# Fitting a nanobody to a Chitinophaga DUF2442 protein

The starting design is a 115-residue nanobody with no reliably predicted way of sitting on its target, a DUF2442 domain-containing protein from Chitinophaga. All structures and binding effects described here come from computation, not from measurement.

Target sequence: MKVEQYLIRVTYQGISREIPVKIEFKGEEHKISVDLDGTEICYERDEHDGLRAINHLEDFDPELLYRVGKGILERRP

Starting nanobody: QLQLVESGGGLVQAGGSMRLSCAASRNIGSYVVGWHRQAPGKQRELVAKILIDLTDYADSVKGRFTISRDNTKNTVYLQMNSLKVEDTAVYYCAALSISTDELYWGQGTQVTVSS

Co-folded model of the target and the binder:
């Protein structure tokens, strides 16, 4: 199993914050998660070539979770 | 420490197709890999990227270009269909290590689309 960790910068309600992202690789499978205020939130691919949070949905503003999902995908080579 | 070599470029008629390859010297399965292009007199632009199986495309190429990878060959591809004269550019492969932020570039391959 290989784990990659990196930071993303997300702007929400006019405030920028750095959020840790973790991608775990298990053979052909992968798990994407973020650490948001000490809470691990998992993300999965949606039908629109984006990511959506799948846990802790009632614990965080949906707009924040949406912006985090967009940030995970914005790493550019 | 990581070498990227592009191939597959050349001359093609408008409306045609071409597949570019980016061969890596070692496993790049955990890298963000992308194709950039630079037309004469223009800035380099990202046209497609892939992380795992998550892909993203520039608006100008959506529906025409497809990025894919074959990790058994350490190779990333760009399938270009319905080519237009405006797609003429040098195409560069780039790979970013997400954990170290190290960025690697190939030397580029010329794609020329004639009318």
């Amino acid at each position: 199993m290989k784990v990659e960790q990196y930071l993303i910068r997300v702007t929400y309600q006019g405030i920028s914050r750095e959020i840790p992202v973790k991608i775990e690789f298990k053979g052909e499978e992968h798990k994407i998660s973020v650490d948001l205020d000490g809470t691990e939130i998992c993300y999965e691919r949606d039908e629109h070539d984006g990511l959506r949070a799948i846990n802790h949905l009632e614990d965080f503003d949906p707009e924040l979770l949406y912006r985090v999902g967009k940030g995970i995908l914005e790493r550019r080579p | 420490q990581l070498q990227l070599v592009e191939s597959g470029g050349g001359l093609v008629q408008a409306g045609g197709s071409m597949r570019l390859s980016c061969a890596a010297s070692r496993n790049i399965g955990s890298y963000v890999v992308g194709w950039h292009r630079q037309a004469p007199g223009k800035q380099r632009e990202l046209v497609a990227k892939i992380l795992i199986d998550l892909t993203d495309y520039a608006d100008s190429v959506k529906g025409r270009f497809t990025i894919s990878r074959d990790n058994t060959k350490n190779t990333v591809y760009l399938q270009m269909n319905s080519l237009k004269v405006e797609d003429t550019a040098v195409y560069y492969c780039a790979a970013l290590s997400i954990s170290t932020d190290e960025l690697y570039w190939g030397q580029g391959t010329q794609v020329t689309v004639s009318s």

Residues are numbered sequentially along each chain, not by an antibody scheme. Replacements are always in the nanobody, whose binding loops are CDR1, CDR2 and CDR3, and target residues are identified as such. Each design is built on, and compared with, the best so far, called the baseline.

## The three binding loops

The first design, I52S/L103I, puts a small polar side chain in CDR2 and shifts a methyl branch in CDR3. Neither Ile52 nor Leu103 has assignable contacts. In the prediction, this mutant looks like a step backward. It still has no settled position, so contacts cannot explain the decline, and the start remains the baseline.

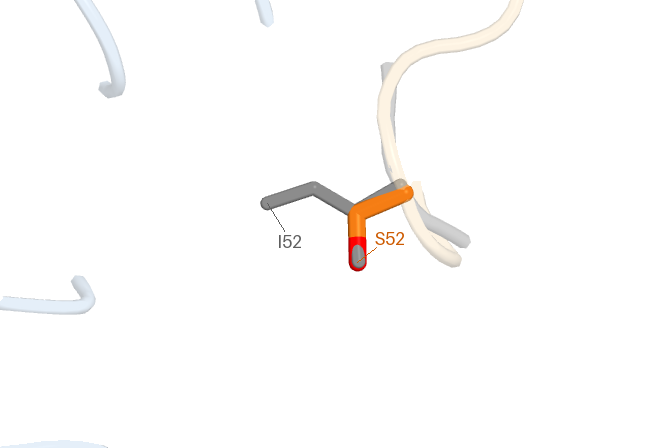
I52S, with the old binder laid onto the new pose, the old side chain gray and the new one orange; target residues, blue in close-ups, are too distant to appear. The close-ups each come from a single predicted structure, whose polar contacts are dashed; the discussion ignores those that don't recur across predictions.

G29N/S97W enlarges Gly29 in CDR1 and Ser97 in CDR3, again residues without defined partners. The computed result is tighter binding, and this becomes the baseline. The nanobody now sits in a definite place, with Asn29 against target Phe25 and Trp97 hydrogen-bonded to target Glu4. A foothold on each of two loops plausibly fixes its orientation, though the credit cannot be divided.

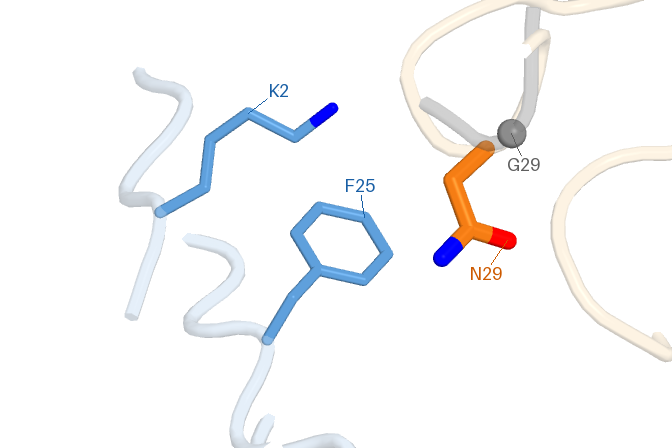
G29N beside target Lys2 and Phe25.

## CDR1 and CDR2 along the target's strands

S30A/I52P replaces Ser30, which hydrogen-bonds to target Lys2 and Glu4, and Ile52, which rests on target Ile23, Phe25 and His30. With both in place, predicted binding falls sharply. No dependable arrangement survives. Alanine lacks serine's hydroxyl, and proline restricts the backbone while offering less nonpolar reach, so either could be responsible.

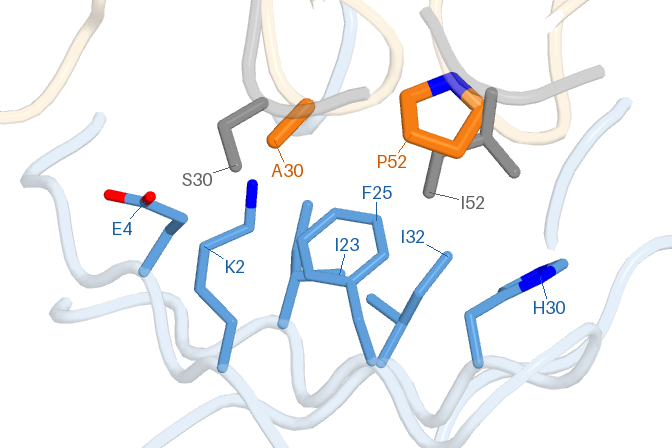
S30A/I52P laid onto the baseline pose, near target Lys2, Glu4, Ile23, Phe25 and His30.

In L54V/D56I, the outgoing Leu54 lies against target Arg45, Leu51 and Leu73, whereas Asp56 has no lasting partner. If this pair is introduced, the predicted verdict is severe impairment. The placement becomes uncertain. Valine may be too short to span leucine's patch, although a greasy residue at position 56 could carry its own cost.

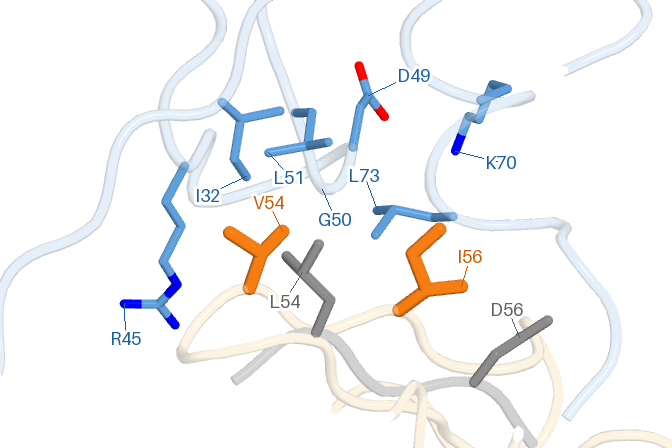
L54V/D56I with target residues including Arg45, Asp49, Leu51 and Leu73.

V32E/L54E puts glutamate at that same Leu54 site and at Val32, which touches target Pro77. Honestly, the modelled mutant looks like a long step backward. It has no well-defined seat, probably because burying a carboxylate against nonpolar neighbours means giving up its surrounding water. The nearby positive charge of target Arg45 does not rescue the pair.

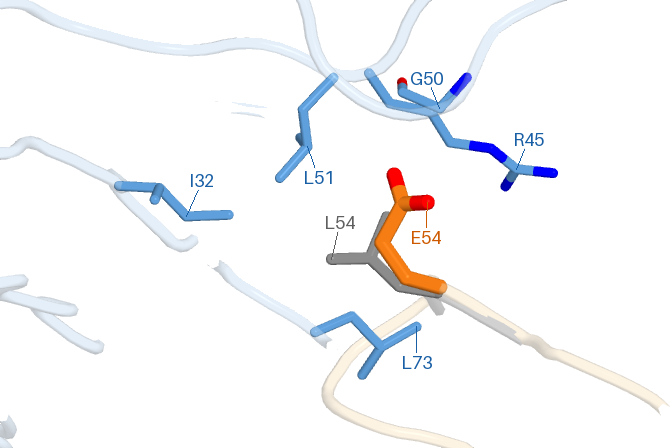
L54E laid onto the baseline pose, among target Ile32, Arg45, Gly50, Leu51 and Leu73.

## Around the target's tail

V32L/W97S lengthens Val32, beside target Pro77, and removes the Trp97 ring that bonds to target Glu4. The computation gives weaker binding. Leu32 reaches target Arg75, Arg76 and Pro77, but Ser97 only grazes Glu4. Binder Ile98 and Ser99 also lose their packing against that glutamate, and binder Asn29 leaves target Phe25. Tryptophan may help organize CDR3, or the larger leucine may shift the fit. Gains at one residue can come with losses elsewhere.

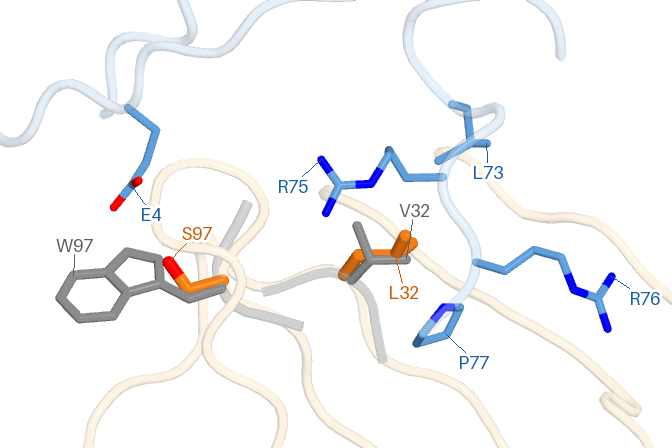
V32L/W97S with target Glu4, Leu73, Arg75, Arg76 and Pro77.

I52H/A94Y brings in two rings, replacing Ile52 on target Ile23, Phe25 and His30, and Ala94 on target Pro77. With these in place, expected binding drops steeply. The nanobody can no longer be placed reliably. Histidine may be too polar for its patch, and tyrosine too large for alanine's space.

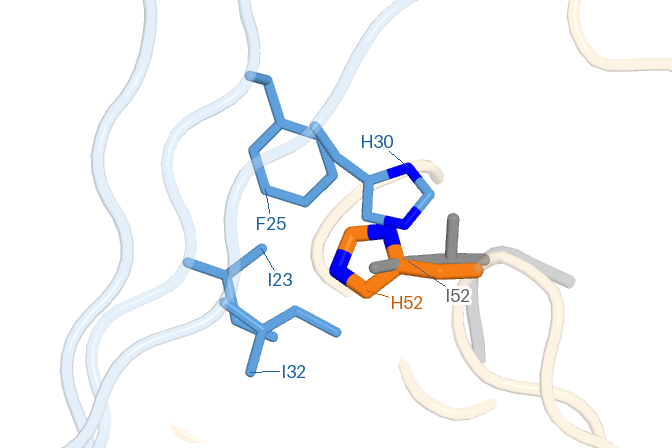
I52H laid onto the baseline pose, beside target Ile23, Phe25, His30 and Ile32.

L54Y/A94Y pairs the same replacement beside target Pro77 with another tyrosine, where Leu54 meets target Arg45, Leu51 and Leu73. The computed verdict is heavy impairment. There is no trustworthy arrangement to inspect, but crowding is plausible at either site. Both designs containing A94Y fare badly, which casts suspicion on it without isolating it.

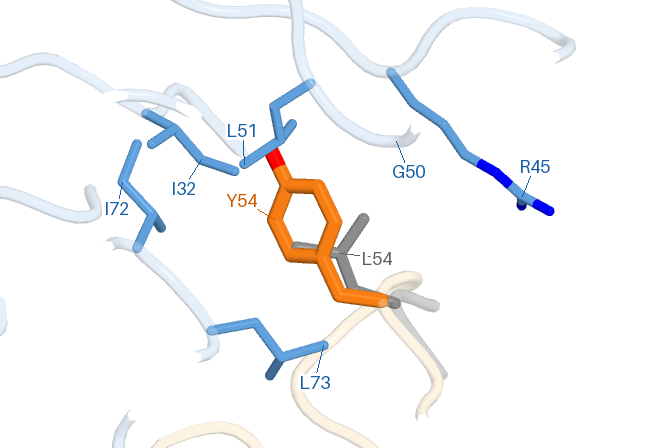
L54Y laid onto the baseline pose, with target residues including Arg45, Leu51, Ile72 and Leu73.

## The Glu4 strand and the CDR2 patch

S30D/L51D adds two negative charges. Ser30 bonds to target Lys2 and Glu4, while Leu51 just brushes target Tyr6 and Ile23. As modelled, the mutant looks like a major setback. Its position is unresolved. Asp30 may be repelled by target Glu4 despite the adjacent lysine, and Asp51 would face a largely nonpolar surface.

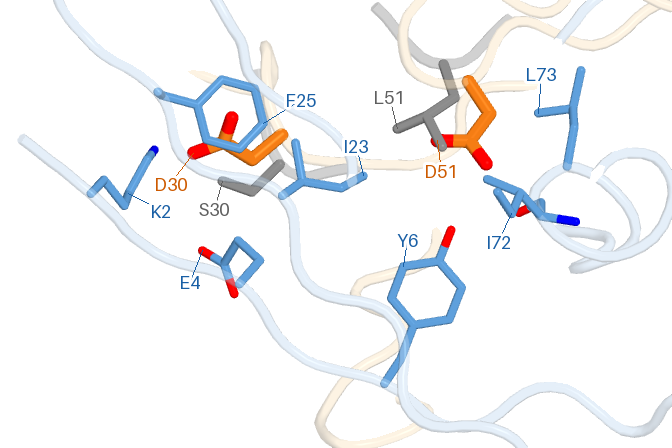
S30D/L51D laid onto the baseline pose, near target Lys2, Glu4, Tyr6 and Ile23.

L54I/I98D alters Leu54, on target Arg45, Leu51 and Leu73, and Ile98, which lies against target Glu4 and Tyr6 and makes a backbone hydrogen bond to target Arg75. Computed binding is far weaker. No clear complex emerges. Asp98 would trade nonpolar packing for like charges side by side, and Ile54, though the same size as leucine, branches closer to the backbone and may fit differently.

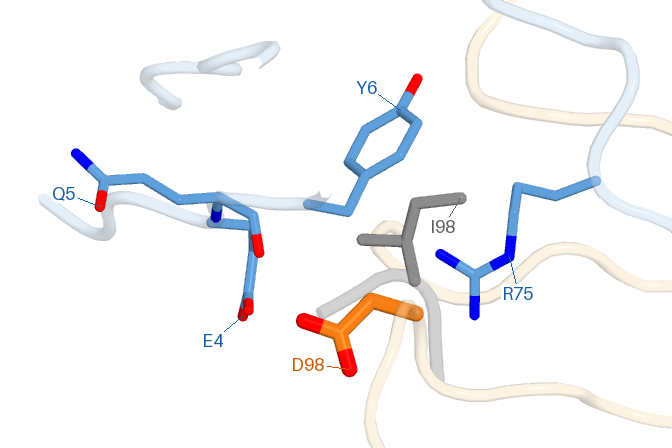
I98D laid onto the baseline pose, with target Glu4, Gln5, Tyr6 and Arg75.

## Between target Phe25 and Pro77

N29R/V32P changes two CDR1 contacts, Asn29 on target Phe25 and Val32 on target Pro77. With the pair in place, modelled binding falls a long way. The nanobody loses its defined position. Proline removes a backbone hydrogen-bond donor and may distort the loop's base, but this design alone cannot separate that from arginine's effect.

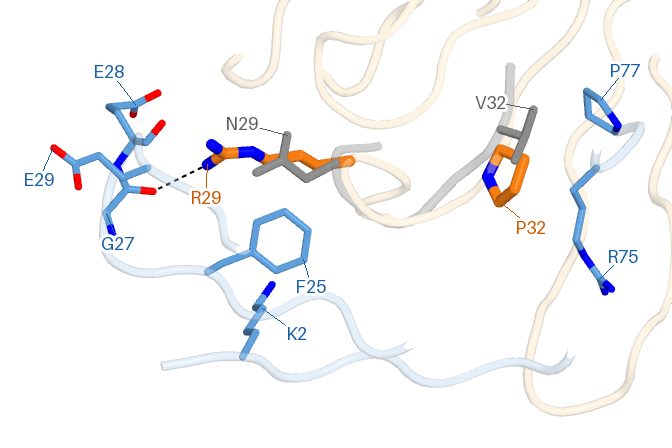
N29R/V32P with target residues including Phe25, Glu28, Arg75 and Pro77.

N29A/A95M trims Asn29 beside target Phe25 and extends Ala95, which scarcely reaches target Pro77. If both are introduced, the expected verdict is serious impairment. Contacts can no longer be assigned. Alanine may offer the phenyl ring too little surface, or methionine may crowd the base of CDR3.

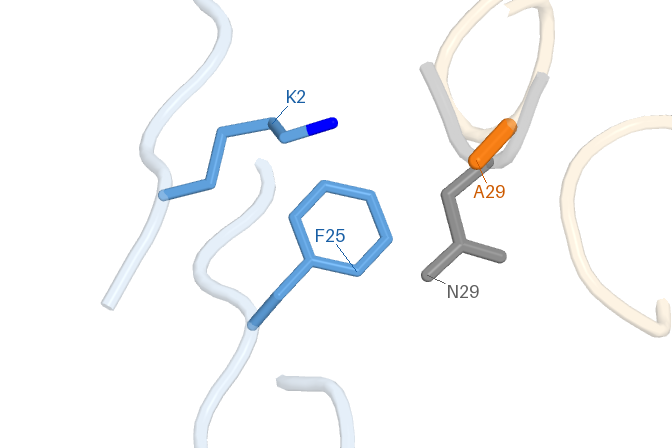
N29A near target Lys2 and Phe25.

## Near target Leu73 and Arg75

L54V/I98D combines two replacements seen separately, at Leu54 (against target Arg45, Leu51 and Leu73) and Ile98 (against target Glu4, Tyr6 and Arg75). The predicted mutant looks like a large step backward. Again no settled placement results. Every replacement of Leu54 has accompanied a large decline, suggesting that its exact shape matters, although none is tested alone.

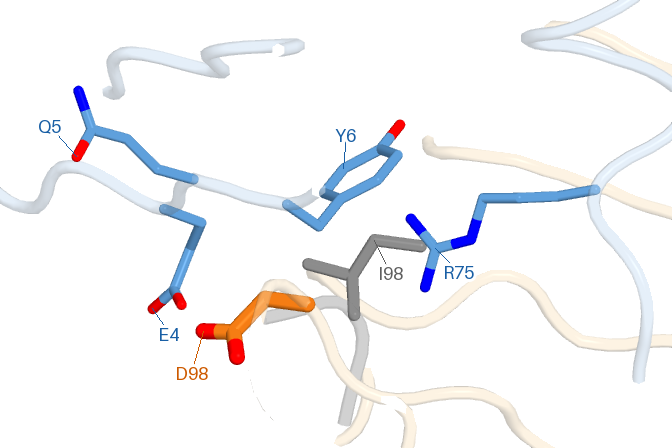
I98D beside target Glu4, Gln5, Tyr6 and Arg75.

L51I/D56N, still built on G29N/S97W, reshapes Leu51, in faint contact with target Tyr6 and Ile23, and neutralizes the partnerless Asp56. The computation gives much tighter binding, and both replacements join the baseline. Ile51 now nestles against target Leu73 and Arg75, while Asn56 still has no steady contact. Neighbours adjust too: Ser30 gains target Phe25, Leu54 gains target Asp49, and Ile52 exchanges target Phe25 for Ile32. Isoleucine's branching may seat CDR2 better, but removing a charge could also help indirectly.

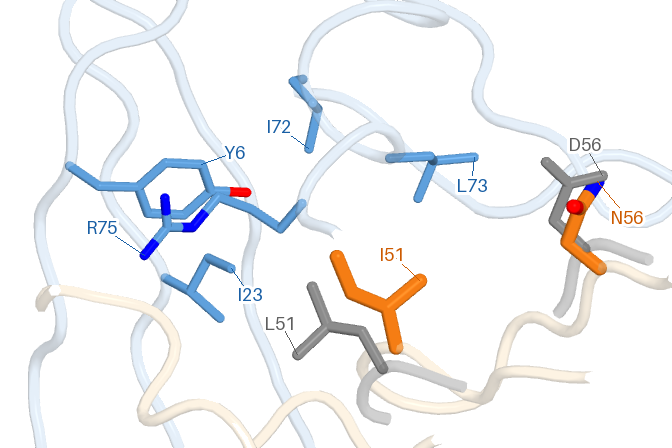
L51I/D56N with target Tyr6, Ile23, Ile72, Leu73 and Arg75.

L96R/D101E acts on CDR3, where Leu96 leans on target Pro77 and Asp101 lightly touches target Arg75. With these in place, predicted binding drops greatly. The complex is no longer well defined. Arg96 would bring positive charge to a nonpolar contact near the target's Arg75 and Arg76, which seems the likelier problem, though the longer Glu101 may contribute.

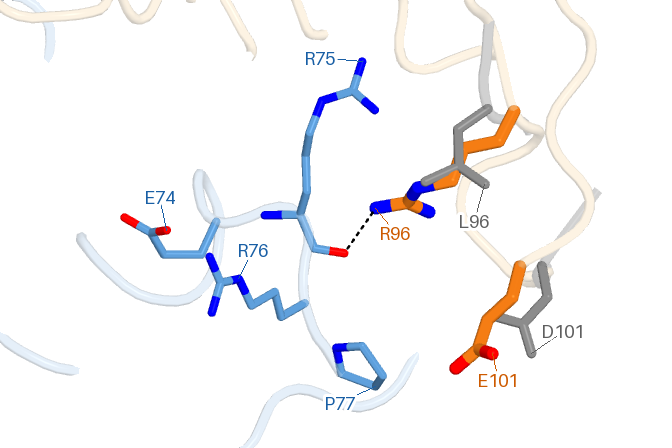
L96R/D101E beside target Glu74, Arg75, Arg76 and Pro77.

## The Gly27 turn and the wider interface

N29R/W97S replaces Asn29, on target Phe25, and Trp97, which both touches and hydrogen-bonds to target Glu4. The modelled verdict is impairment. Arg29 lies along target Phe25 and Glu28 and bonds to the backbone of target Gly27, Glu28 and Glu29. Ser97, however, merely skims target Arg75. Ile51 also loses its packing on target Leu73, Ile98 its packing on target Glu4, and Thr100 its backbone bond to target Arg75. Both designs with W97S decline, so the missing tryptophan probably outweighs the new bonds.

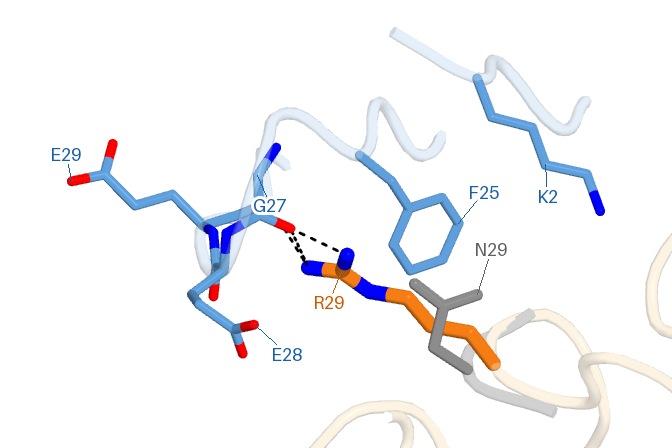
N29R with target Lys2, Phe25, Gly27, Glu28 and Glu29.

G34E/I51F enlarges Gly34, only just in reach of target Pro77, and Ile51, which sits on target Leu73 and Arg75. Honestly, the computed mutant looks much worse. It has no dependable position. Glutamate may find no room where glycine stood, and a rigid phenyl ring may overfill isoleucine's space.

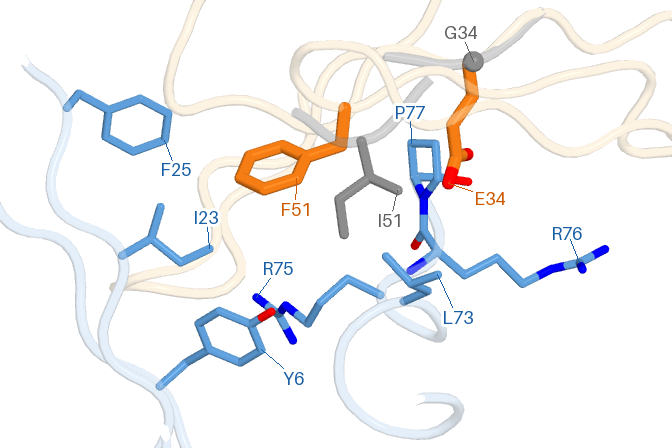
G34E/I51F laid onto the baseline pose, with target residues including Tyr6, Leu73, Arg75 and Pro77.

N29R/I52L replaces Asn29, against target Phe25, and Ile52, against target Ile23, His30 and Ile32. Computed binding is tighter, making this the baseline. Arg29 again lies on target Phe25 and Glu28 and bonds to the target backbone from Gly27 to Glu29. Leu52 keeps isoleucine's three partners and recovers target Phe25, while Trp97 adds a backbone bond to target Arg75. Arginine's reach and multiple donors probably suit the turn, and leucine may fill its patch more completely. Since N29R also appears in two losing designs, any benefit seems to depend on keeping the rest of the interface intact.

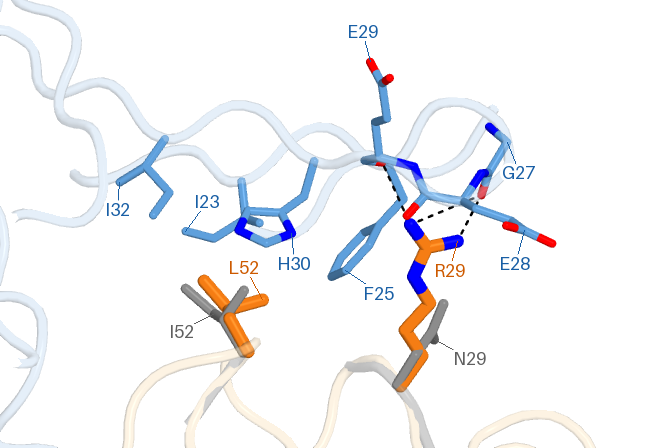
N29R/I52L with target Ile23, Phe25, Gly27, Glu28, Glu29, His30 and Ile32.

## What the target's surface asks of a binder

The best design overall is G29R/L51I/I52L/D56N/S97W relative to the start. It is predicted to bind far better, with a confidently modelled interface.

Final nanobody: QLQLVESGGGLVQAGGSMRLSCAASRNIRSYVVGWHRQAPGKQRELVAKIILDLTNYADSVKGRFTISRDNTKNTVYLQMNSLKVEDTAVYYCAALWISTDELYWGQGTQVTVSS

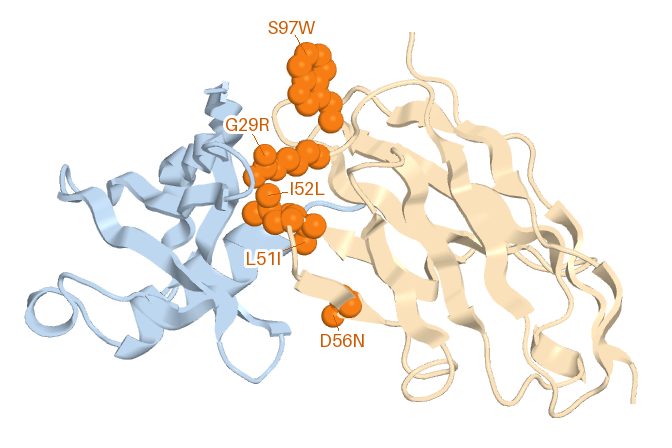
The whole final complex, with the target pale blue, the nanobody pale orange and side chains that differ from the start as orange spheres.

In CDR2, the predictions favor aliphatic side chains of particular shapes: Ile51 against target Leu73 and Arg75, Leu52 on target Ile23, Phe25, His30 and Ile32, and Leu54 among target Arg45, Leu51 and Leu73. Polar contacts border this packing, with Asp53 forming a salt bridge to target Arg45 and Thr55 bonding to target Asp49. Neutral Asn56 accompanies the best fit without a steady contact of its own.

Along the target's first strands and the Gly27 turn, they favor residues that combine packing with hydrogen bonding. Arg29 reaches the turn's backbone, small Ser30 fits against target Glu4 and Phe25, and Trp97, nonpolar Ile98 and Ser99 gather around target Glu4.

At the tail, they favor a nonpolar cradle for target Pro77, made of binder Val32, Ala94, Leu96 and Leu103. Binder His36 and Lys49 bond to the target backbone nearby, while target Arg75 is held by the CDR3 backbone and a salt bridge from Asp101.

Because replacements always come in pairs, the warnings are inferences. The predictions favor keeping Trp97 and Leu54, and avoiding new charge at binder positions 30, 32, 34, 51, 54, 96 and 98, proline at 32 or 52, polar side chains at 52, and extra bulk at 51, 94 or 95.